The site on this bacterial 3-hydroxy-5-phosphonooxypentane-2,4-dione thiolase poses a double chemical problem: an exposed strand offers backbone hydrogen bonds, while the surface around it mixes nonpolar side chains with charged ones. A binder has to accommodate both. All structures and binding outcomes here are predictions from modeled interfaces, not measurements.

The target sequence is: MAVQVFIGGEHESRSIQNLNTLIDAGLQYGIPVLGVTAVGKEMTRDARYFGLATRIIAEFGAQMVKTYFIEEGFERVVAACPVPIIMAGGKKLPVGEALTMAYKAIDQGAAGVDMGRNIFQRQDPVAMIRAVRGVVHDGLTPDQAAAVYAELSGGAED

The 63-residue starting binder is: DSLLIIDIERKDLGPISRYDITIIIKAGDIPEVIILIFYDTAGPDADREAQEFAENIAESVLN

Backbone model:
């Protein structure tokens, strides 16, 4: 079971109380291998929030943490987290944008990706799997991975 | 109607072994996901550690 942690700037004192409750629960019920950051309703999705949230989940004893990519500060979030980070795929994006986001996350220190909609809500999910694997495992650039998708999918547009 | 695929491919990077891990999950009411990770470890138990890590990640998602 993945544990979600809600930690936010506007709700910092409530976030501190939630942290204490989660620490107690983690000690009582065991620590998940994969921890997941949650998005607060009034939270800015920024490096301050994700840096704090990922580190706290790691300090609970998670062996890996899933969080969203952010355009500014993601490398700092990864560097501050004592365990590997994988990037959550989020909402469906155009193929090239999704591949670029995966590339940036890996380039900035993520150890992988966890994607759902960006894979399975496409006309050719298998082609997209191959393209994303190219980025994560084989070091392909976004342009190279997009070419893989285009060739395998017969040029399907998503 | 459940699917769990775990594929692990080892690469040697000198003192470190890298394991390219692909996990595909389709189960119950959990949205379909693919998890693509590289996992670096070393030592005589590296293959076993990588296998256990991948299985534990999959269990964490399913539970």
């Amino acid at each position: 079971m993945a544990v979600q942690v809600f930690i936010g700037g506007e709700h910092e004192s409530r976030s501190i109380q939630n942290l204490n409750t989660l620490i107690d629960a983690g000690l009582q019920y065991g620590i998940p291998v994969l921890g997941v950051t949650a998005v607060g309703k009034e939270m800015t999705r920024d490096a301050r929030y994700f840096g704090l949230a990922t580190r706290i989940i790691a300090e609970f004893g998670a062996q890996m943490v899933k969080t969203y990519f952010i355009e500014e500060g993601f490398e700092r979030v990864v560097a501050a987290c004592p365990v590997p980070i994988i990037m959550a795929g989020g909402k469906k994006l155009p193929v090239g944008e999704a591949l670029t986001m995966a590339y940036k996350a890996i380039d900035q220190g993520a150890a992988g990706v966890d994607m759902g909609r960006n894979i399975f809500q496409r006309q050719d999910p298998v082609a997209m799997i191959r393209a994303v694997r190219g980025v994560v495992h084989d070091g392909l650039t976004p342009d190279q991975a997009a070419a893989v998708y285009a060739e395998l999918s017969g040029g399907a547009e998503d | 109607d459940s699917l769990l695929i775990i594929d692990i491919e080892r690469k040697d990077l000198g003192p470190i072994s890298r394991y390219d891990i692909t996990i595909i999950i389709k189960a119950g009411d959990i949205p379909e996901v693919i998890i693509l990770i590289f996992y670096d470890t070393a030592g005589p138990d590296a293959d076993r550690e990588a296998q256990e890590f991948a299985e534990n990640i999959a269990e964490s998602v399913l539970n």

Initially, binder Ile34, Leu36 and Phe38, in the third strand, pair with the backbone of target Met115, Val113 and Ala111, respectively. The binder's helix lies against target Val33, Leu34 and Met64. Each design is compared with the working design, the best so far.

## Design 1: third strand and helix

Carrying p.Pro31Glu/p.Phe38Lys/p.Phe53Tyr, the binder is predicted to bind far worse than the starting design. Binder Lys38 keeps the backbone bond to target Ala111 but loses phenylalanine's packing against Ile106 and Ala111. Binder Tyr53 only grazes target Met64, and Glu31 only grazes target Arg117. Lost nonpolar contact may be responsible, though no edit is isolated.

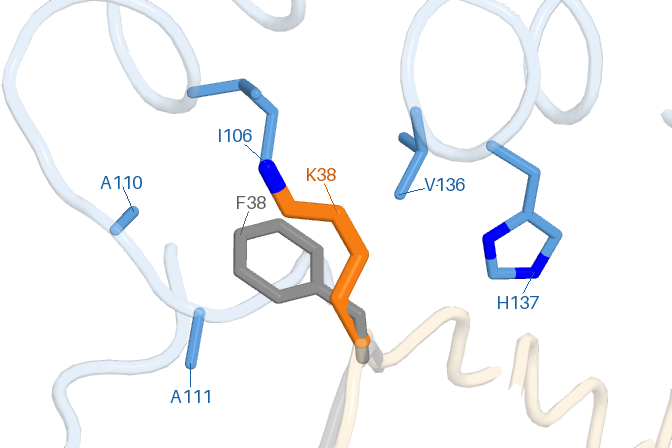
The p.Phe38Lys edit near target Ile106 and Ala111, with the old side chain gray, the new one orange and target residues blue. Here and below, any dashes link polar atoms that lie close in one sampled model; the text counts only contacts that most of the models share.

## Design 2: position 34

The model suggests that p.Ile34Phe leaves affinity much lower. In the binder's third strand, the ring keeps isoleucine's contacts with target Met115, Ile119, Phe120 and Ile129, and also reaches Val132. The contacts do not explain the loss.

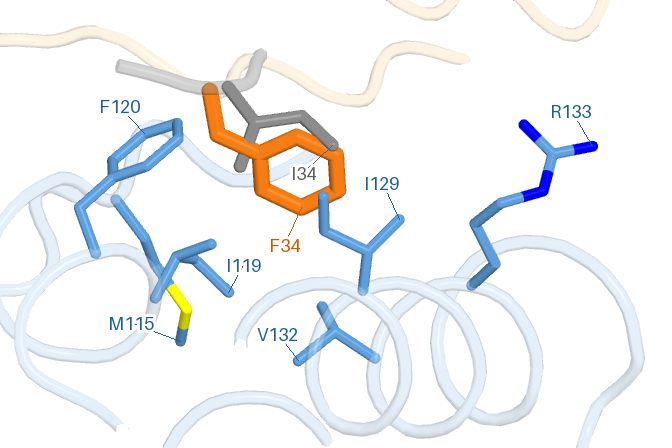
The p.Ile34Phe edit with target Met115, Ile119, Phe120 and Ile129.

## Design 3: strands and helix

The p.Ser17Ile/p.Leu36Phe/p.Phe53Leu variant is predicted to engage the target far more strongly, and becomes the working design. Binder Leu36 lay against target Val132, Arg133 and Val136; Phe36 instead meets target Met64 and Ile86 and hydrogen-bonds through its backbone to His137. Binder Ile35 inherits leucine's place and its backbone bond to target Val113, implying that the strand has shifted register by one residue.

Binder Leu53 only brushes target Met64, perhaps leaving room for Phe36, and position 17 still makes no steady contact. Binder Arg18 and Thr22 gain hydrogen bonds to target His137 and Arg133, respectively. Credit belongs to the edits jointly.

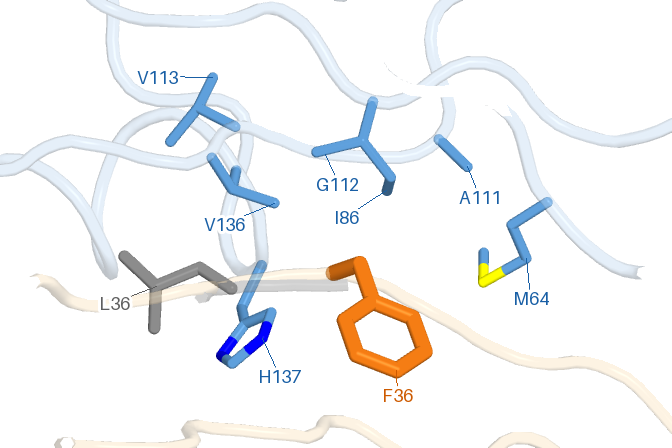
The p.Leu36Phe edit with target Met64, Ile86, Val113 and His137.

## Design 4: along the third strand

The p.Glu32Arg/p.Ile35Glu/p.Phe36Gly mutant should, by prediction, bind far less avidly, and the model cannot place it reliably. Arginine replaces the binder's salt-bridge partner for target Lys66, glutamate puts charge where isoleucine met target Val132 and Val136, and glycine removes the ring from target Met64 and Ile86. Any of these could be costly.

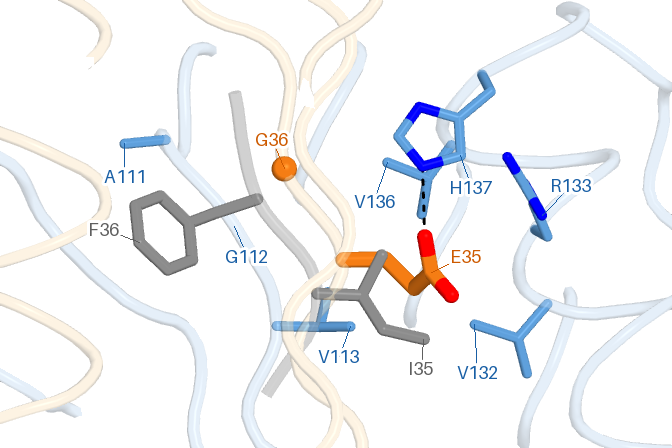
The p.Ile35Glu/p.Phe36Gly edits with target Val113, Val132, Val136 and His137.

## Design 5: first strand and helix

Carrying p.Glu9Leu/p.Leu53Val/p.Ile57Val, the binder is predicted to bind far worse, with no dependable docked structure. Leucine cannot reproduce the salt bridge from binder Glu9 to target Arg133. The valines shorten helix side chains that brushed target Met64 and rested on target Leu34, and valine also favors helices less. These possible costs cannot be separated.

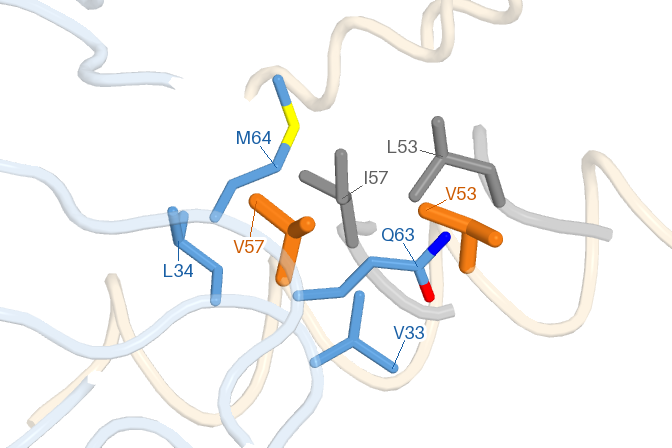
The p.Leu53Val/p.Ile57Val edits, laid onto the earlier pose, near target Val33, Leu34 and Met64.

## Design 6: position 21

The model suggests that p.Ile21Thr lowers affinity greatly. This second-strand residue keeps its backbone bond to target His137, but binder Arg18 and Thr22 lose their hydrogen bonds to the target. Binder Ile34 again pairs with target Met115, hinting that in this context the strand slips back to its original register.

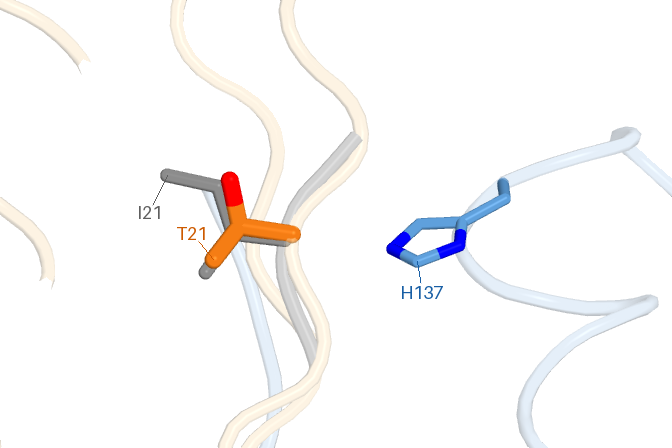
The p.Ile21Thr edit beside target His137.

## Design 7: position 35

The p.Ile35Leu variant is computed to engage the target far less strongly. Binder Ile35 paired with target Val113 and nestled against Val132, Arg133, Val136 and His137; leucine gives all this up and lies against target Asp114. Isoleucine's branching near the backbone favors strands and may help hold this alignment.

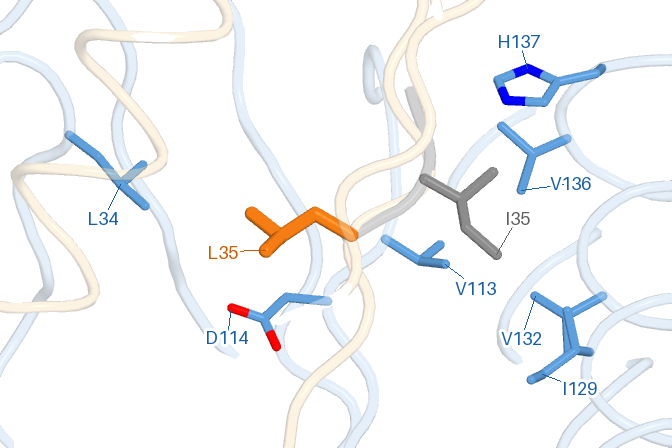
The p.Ile35Leu edit with target Val113, Asp114, Val132 and Val136.

## Design 8: third strand and helix

The p.Glu32Leu/p.Phe36Leu/p.Leu53His mutant is expected to bind less avidly. Binder Leu32 forfeits the salt bridge to target Lys66. Binder Leu36 still reaches target Ile86 but no longer Met64, which binder His53 hardly touches. Both the lost charge pair and the smaller side chain at 36 may contribute.

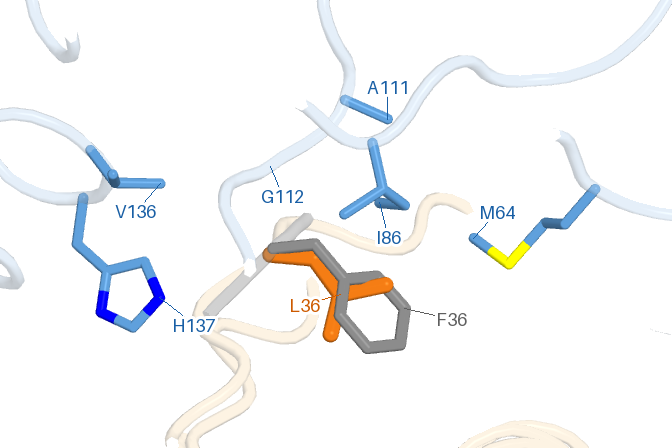
The p.Phe36Leu edit with target Met64, Ile86 and His137.

## Design 9: position 31

Carrying p.Pro31Glu, the binder is predicted to bind better, and this becomes the working design. Proline and glutamate both rest against target Phe120, so the contacts offer no explanation. Glutamate may suit the binder's third strand by freeing the backbone from proline's ring. Design 1 included this edit too, showing how a combination can say little about its parts.

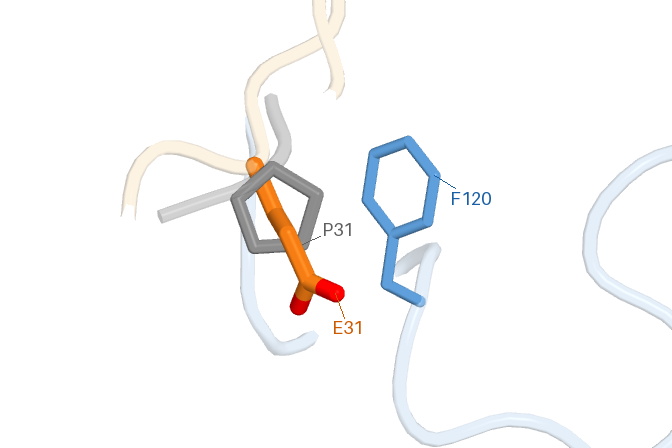
The p.Pro31Glu edit beside target Phe120.

## Design 10: second strand and helix

The model suggests that p.Asp20Gln/p.Ile25Trp/p.Asn56Leu leaves affinity much lower, and it finds no trustworthy binding mode. Previously, binder Asp20 lay against target His137, binder Ile25 skimmed target Phe120, and binder Asn56 met target Val33. Tryptophan's bulk could disrupt the fit, but so could either accompanying edit.

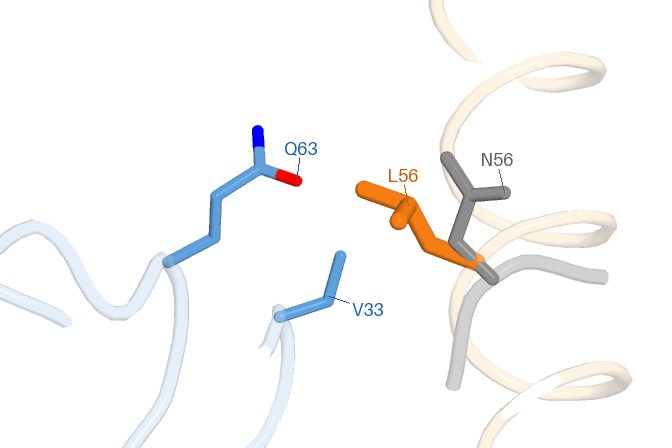
The p.Asn56Leu edit, laid onto the earlier pose, near target Val33 and Gln63.

## Design 11: second and third strands

The p.Ile21Thr/p.Phe36Tyr/p.Thr41Lys variant is predicted to engage the target about as strongly as the working design, which is retained. Binder Tyr36 preserves the ring's contacts with target Met64 and Ile86, and position 41 stays clear of the target. Binder Thr21 keeps its backbone bond to target His137. Its cost in design 6 therefore seems to depend on the surrounding sequence.

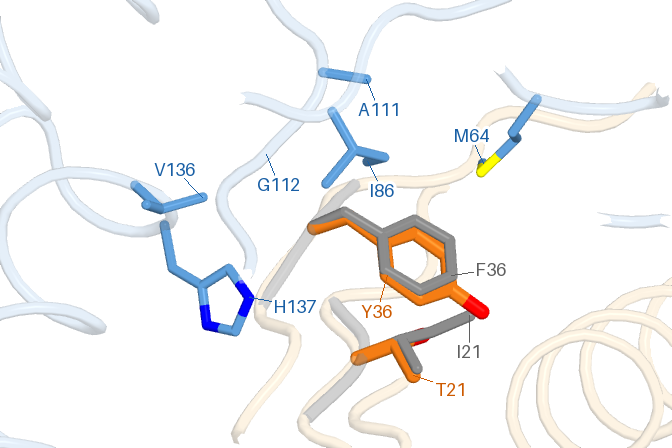
The p.Ile21Thr/p.Phe36Tyr edits with target Met64, Ile86 and His137.

## Design 12: position 32

The p.Glu32Phe mutant is expected to bind less avidly. Binder Phe32 still contacts target Asp114 but cannot form a salt bridge with Lys66. Glutamate's attraction to that lysine apparently outweighs its repulsion from the aspartate, consistent with designs 4 and 8.

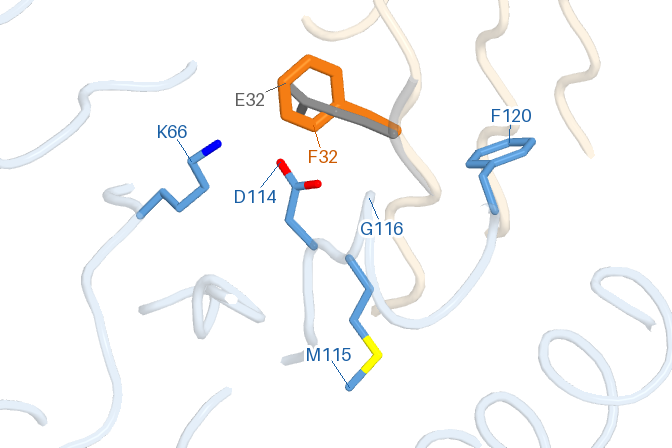
The p.Glu32Phe edit with target Lys66 and Asp114.

## Design 13: position 13

Carrying p.Leu13Glu, the binder is predicted to bind much like the working design, and the edit is not kept. Neither side chain in this binder loop makes steady contact with the target, which probably explains the tolerance for charge.

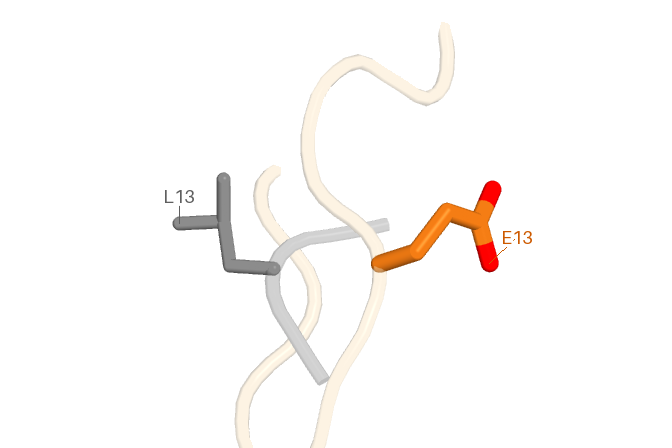
The p.Leu13Glu edit, with no target residue close enough to draw.

## Design 14: position 37

The model suggests that p.Ile37Val leaves affinity about where it was, so isoleucine stays. Binder Val37 keeps the backbone bond to target Ala111 but no longer packs against His137. That side-chain contact appears dispensable.

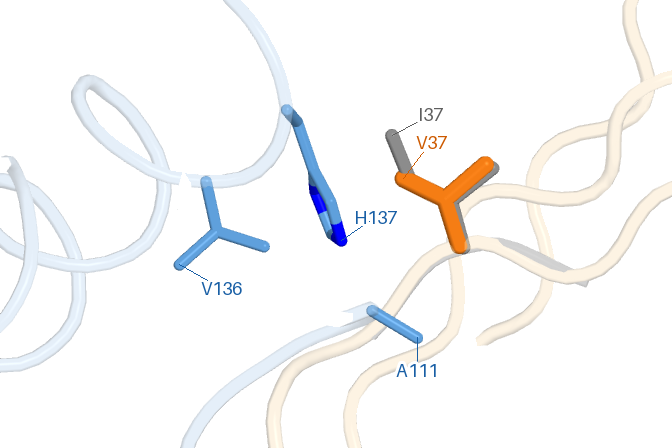
The p.Ile37Val edit with target Ala111 and His137.

## Design 15: position 59

The p.Glu59Asp variant is computed to engage the target about as strongly as before, and is not adopted. Shortening this acidic residue in the binder's helix removes only a glancing contact with target Met1.

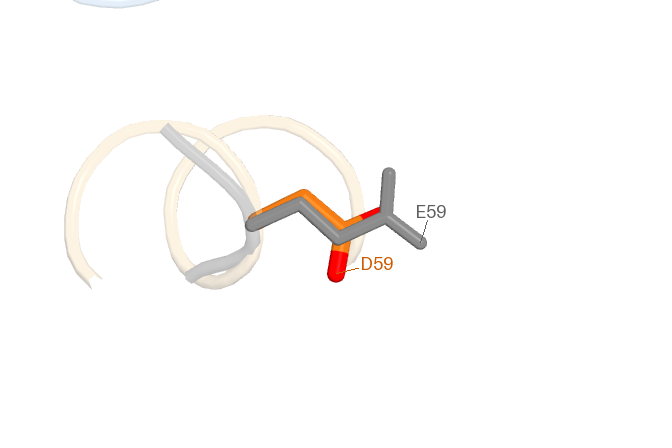
The p.Glu59Asp edit, with no target residue near enough to show.

## Design 16: position 37

The p.Ile37Asp mutant should bind less avidly, according to the model. Binder Asp37 keeps its pairing with target Ala111 and gains a hydrogen bond to His137, but binder Ile21 and Phe36 lose their backbone bonds to that histidine. Unlike valine, aspartate may compete for the histidine at the expense of existing bonds.

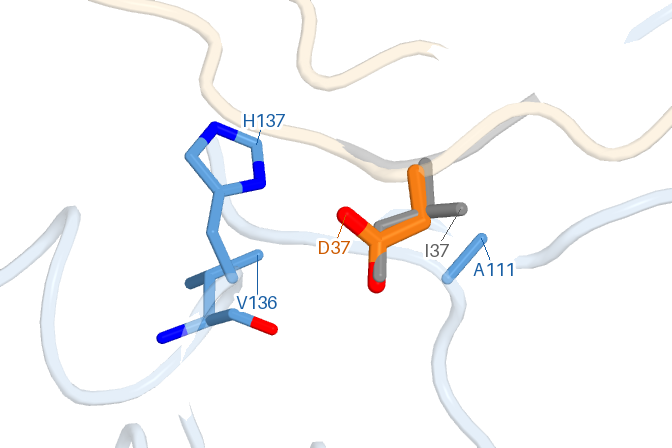
The p.Ile37Asp edit with target Ala111, Val136 and His137.

## Design 17: position 20

Carrying p.Asp20Ile, the binder is predicted to bind far worse. Isoleucine lies against target His137 as aspartate did, yet binder Ile21 and Phe36 lose their backbone bonds to it, and binder Ile35 loses its packing there. Aspartate in the second strand may help keep the histidine positioned for these neighbors.

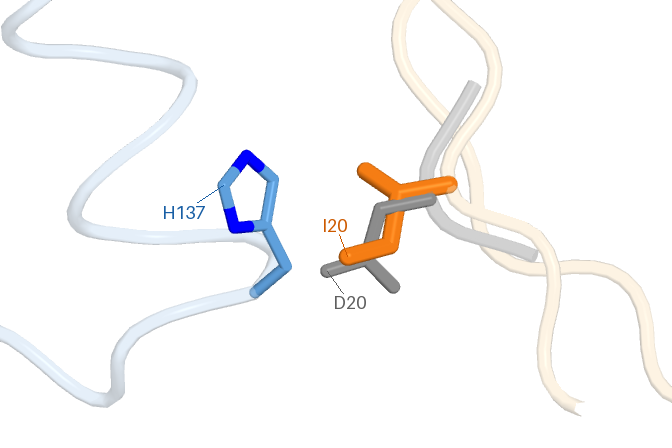
The p.Asp20Ile edit beside target His137.

## The resulting binder

Design 9 is the best overall. It carries p.Ser17Ile/p.Pro31Glu/p.Leu36Phe/p.Phe53Leu and is predicted to bind far better than the starting design, with a confidently modeled interface.

Its sequence is: DSLLIIDIERKDLGPIIRYDITIIIKAGDIEEVIIFIFYDTAGPDADREAQELAENIAESVLN

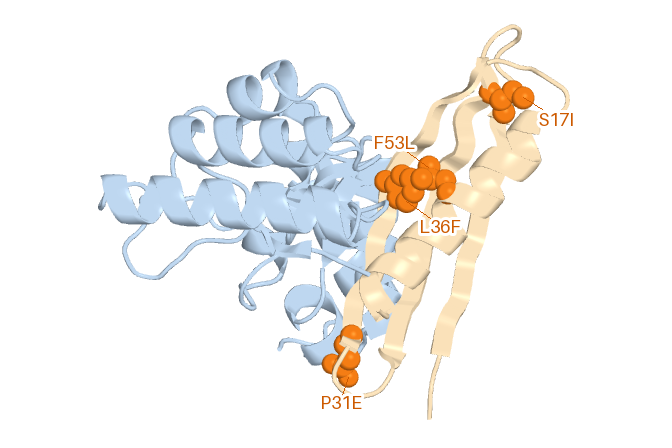
The final complex, with the target pale blue, the binder pale orange and side chains that differ from the start as orange spheres.

The predictions favor a strand in which binder Val33, Ile35 and Ile37 pair with target Met115, Val113 and Ala111. Binder Val33 covers target Ile119, Phe120 and Ile129, while position 35 needs isoleucine rather than leucine against target Val132 and Val136. An aromatic ring at 36 appears to suit target Met64 and Ile86, and position 37 accepts isoleucine or valine.

Around this core, the models prefer glutamate to proline at binder position 31, glutamate at 32 facing target Lys66, and aspartate at 20 beside target His137. Binder positions 13 and 59 tolerate the edits tried. The changes to avoid are those that disturb the strand's register, remove the Lys66 salt bridge, or break the backbone hydrogen bonds to target His137.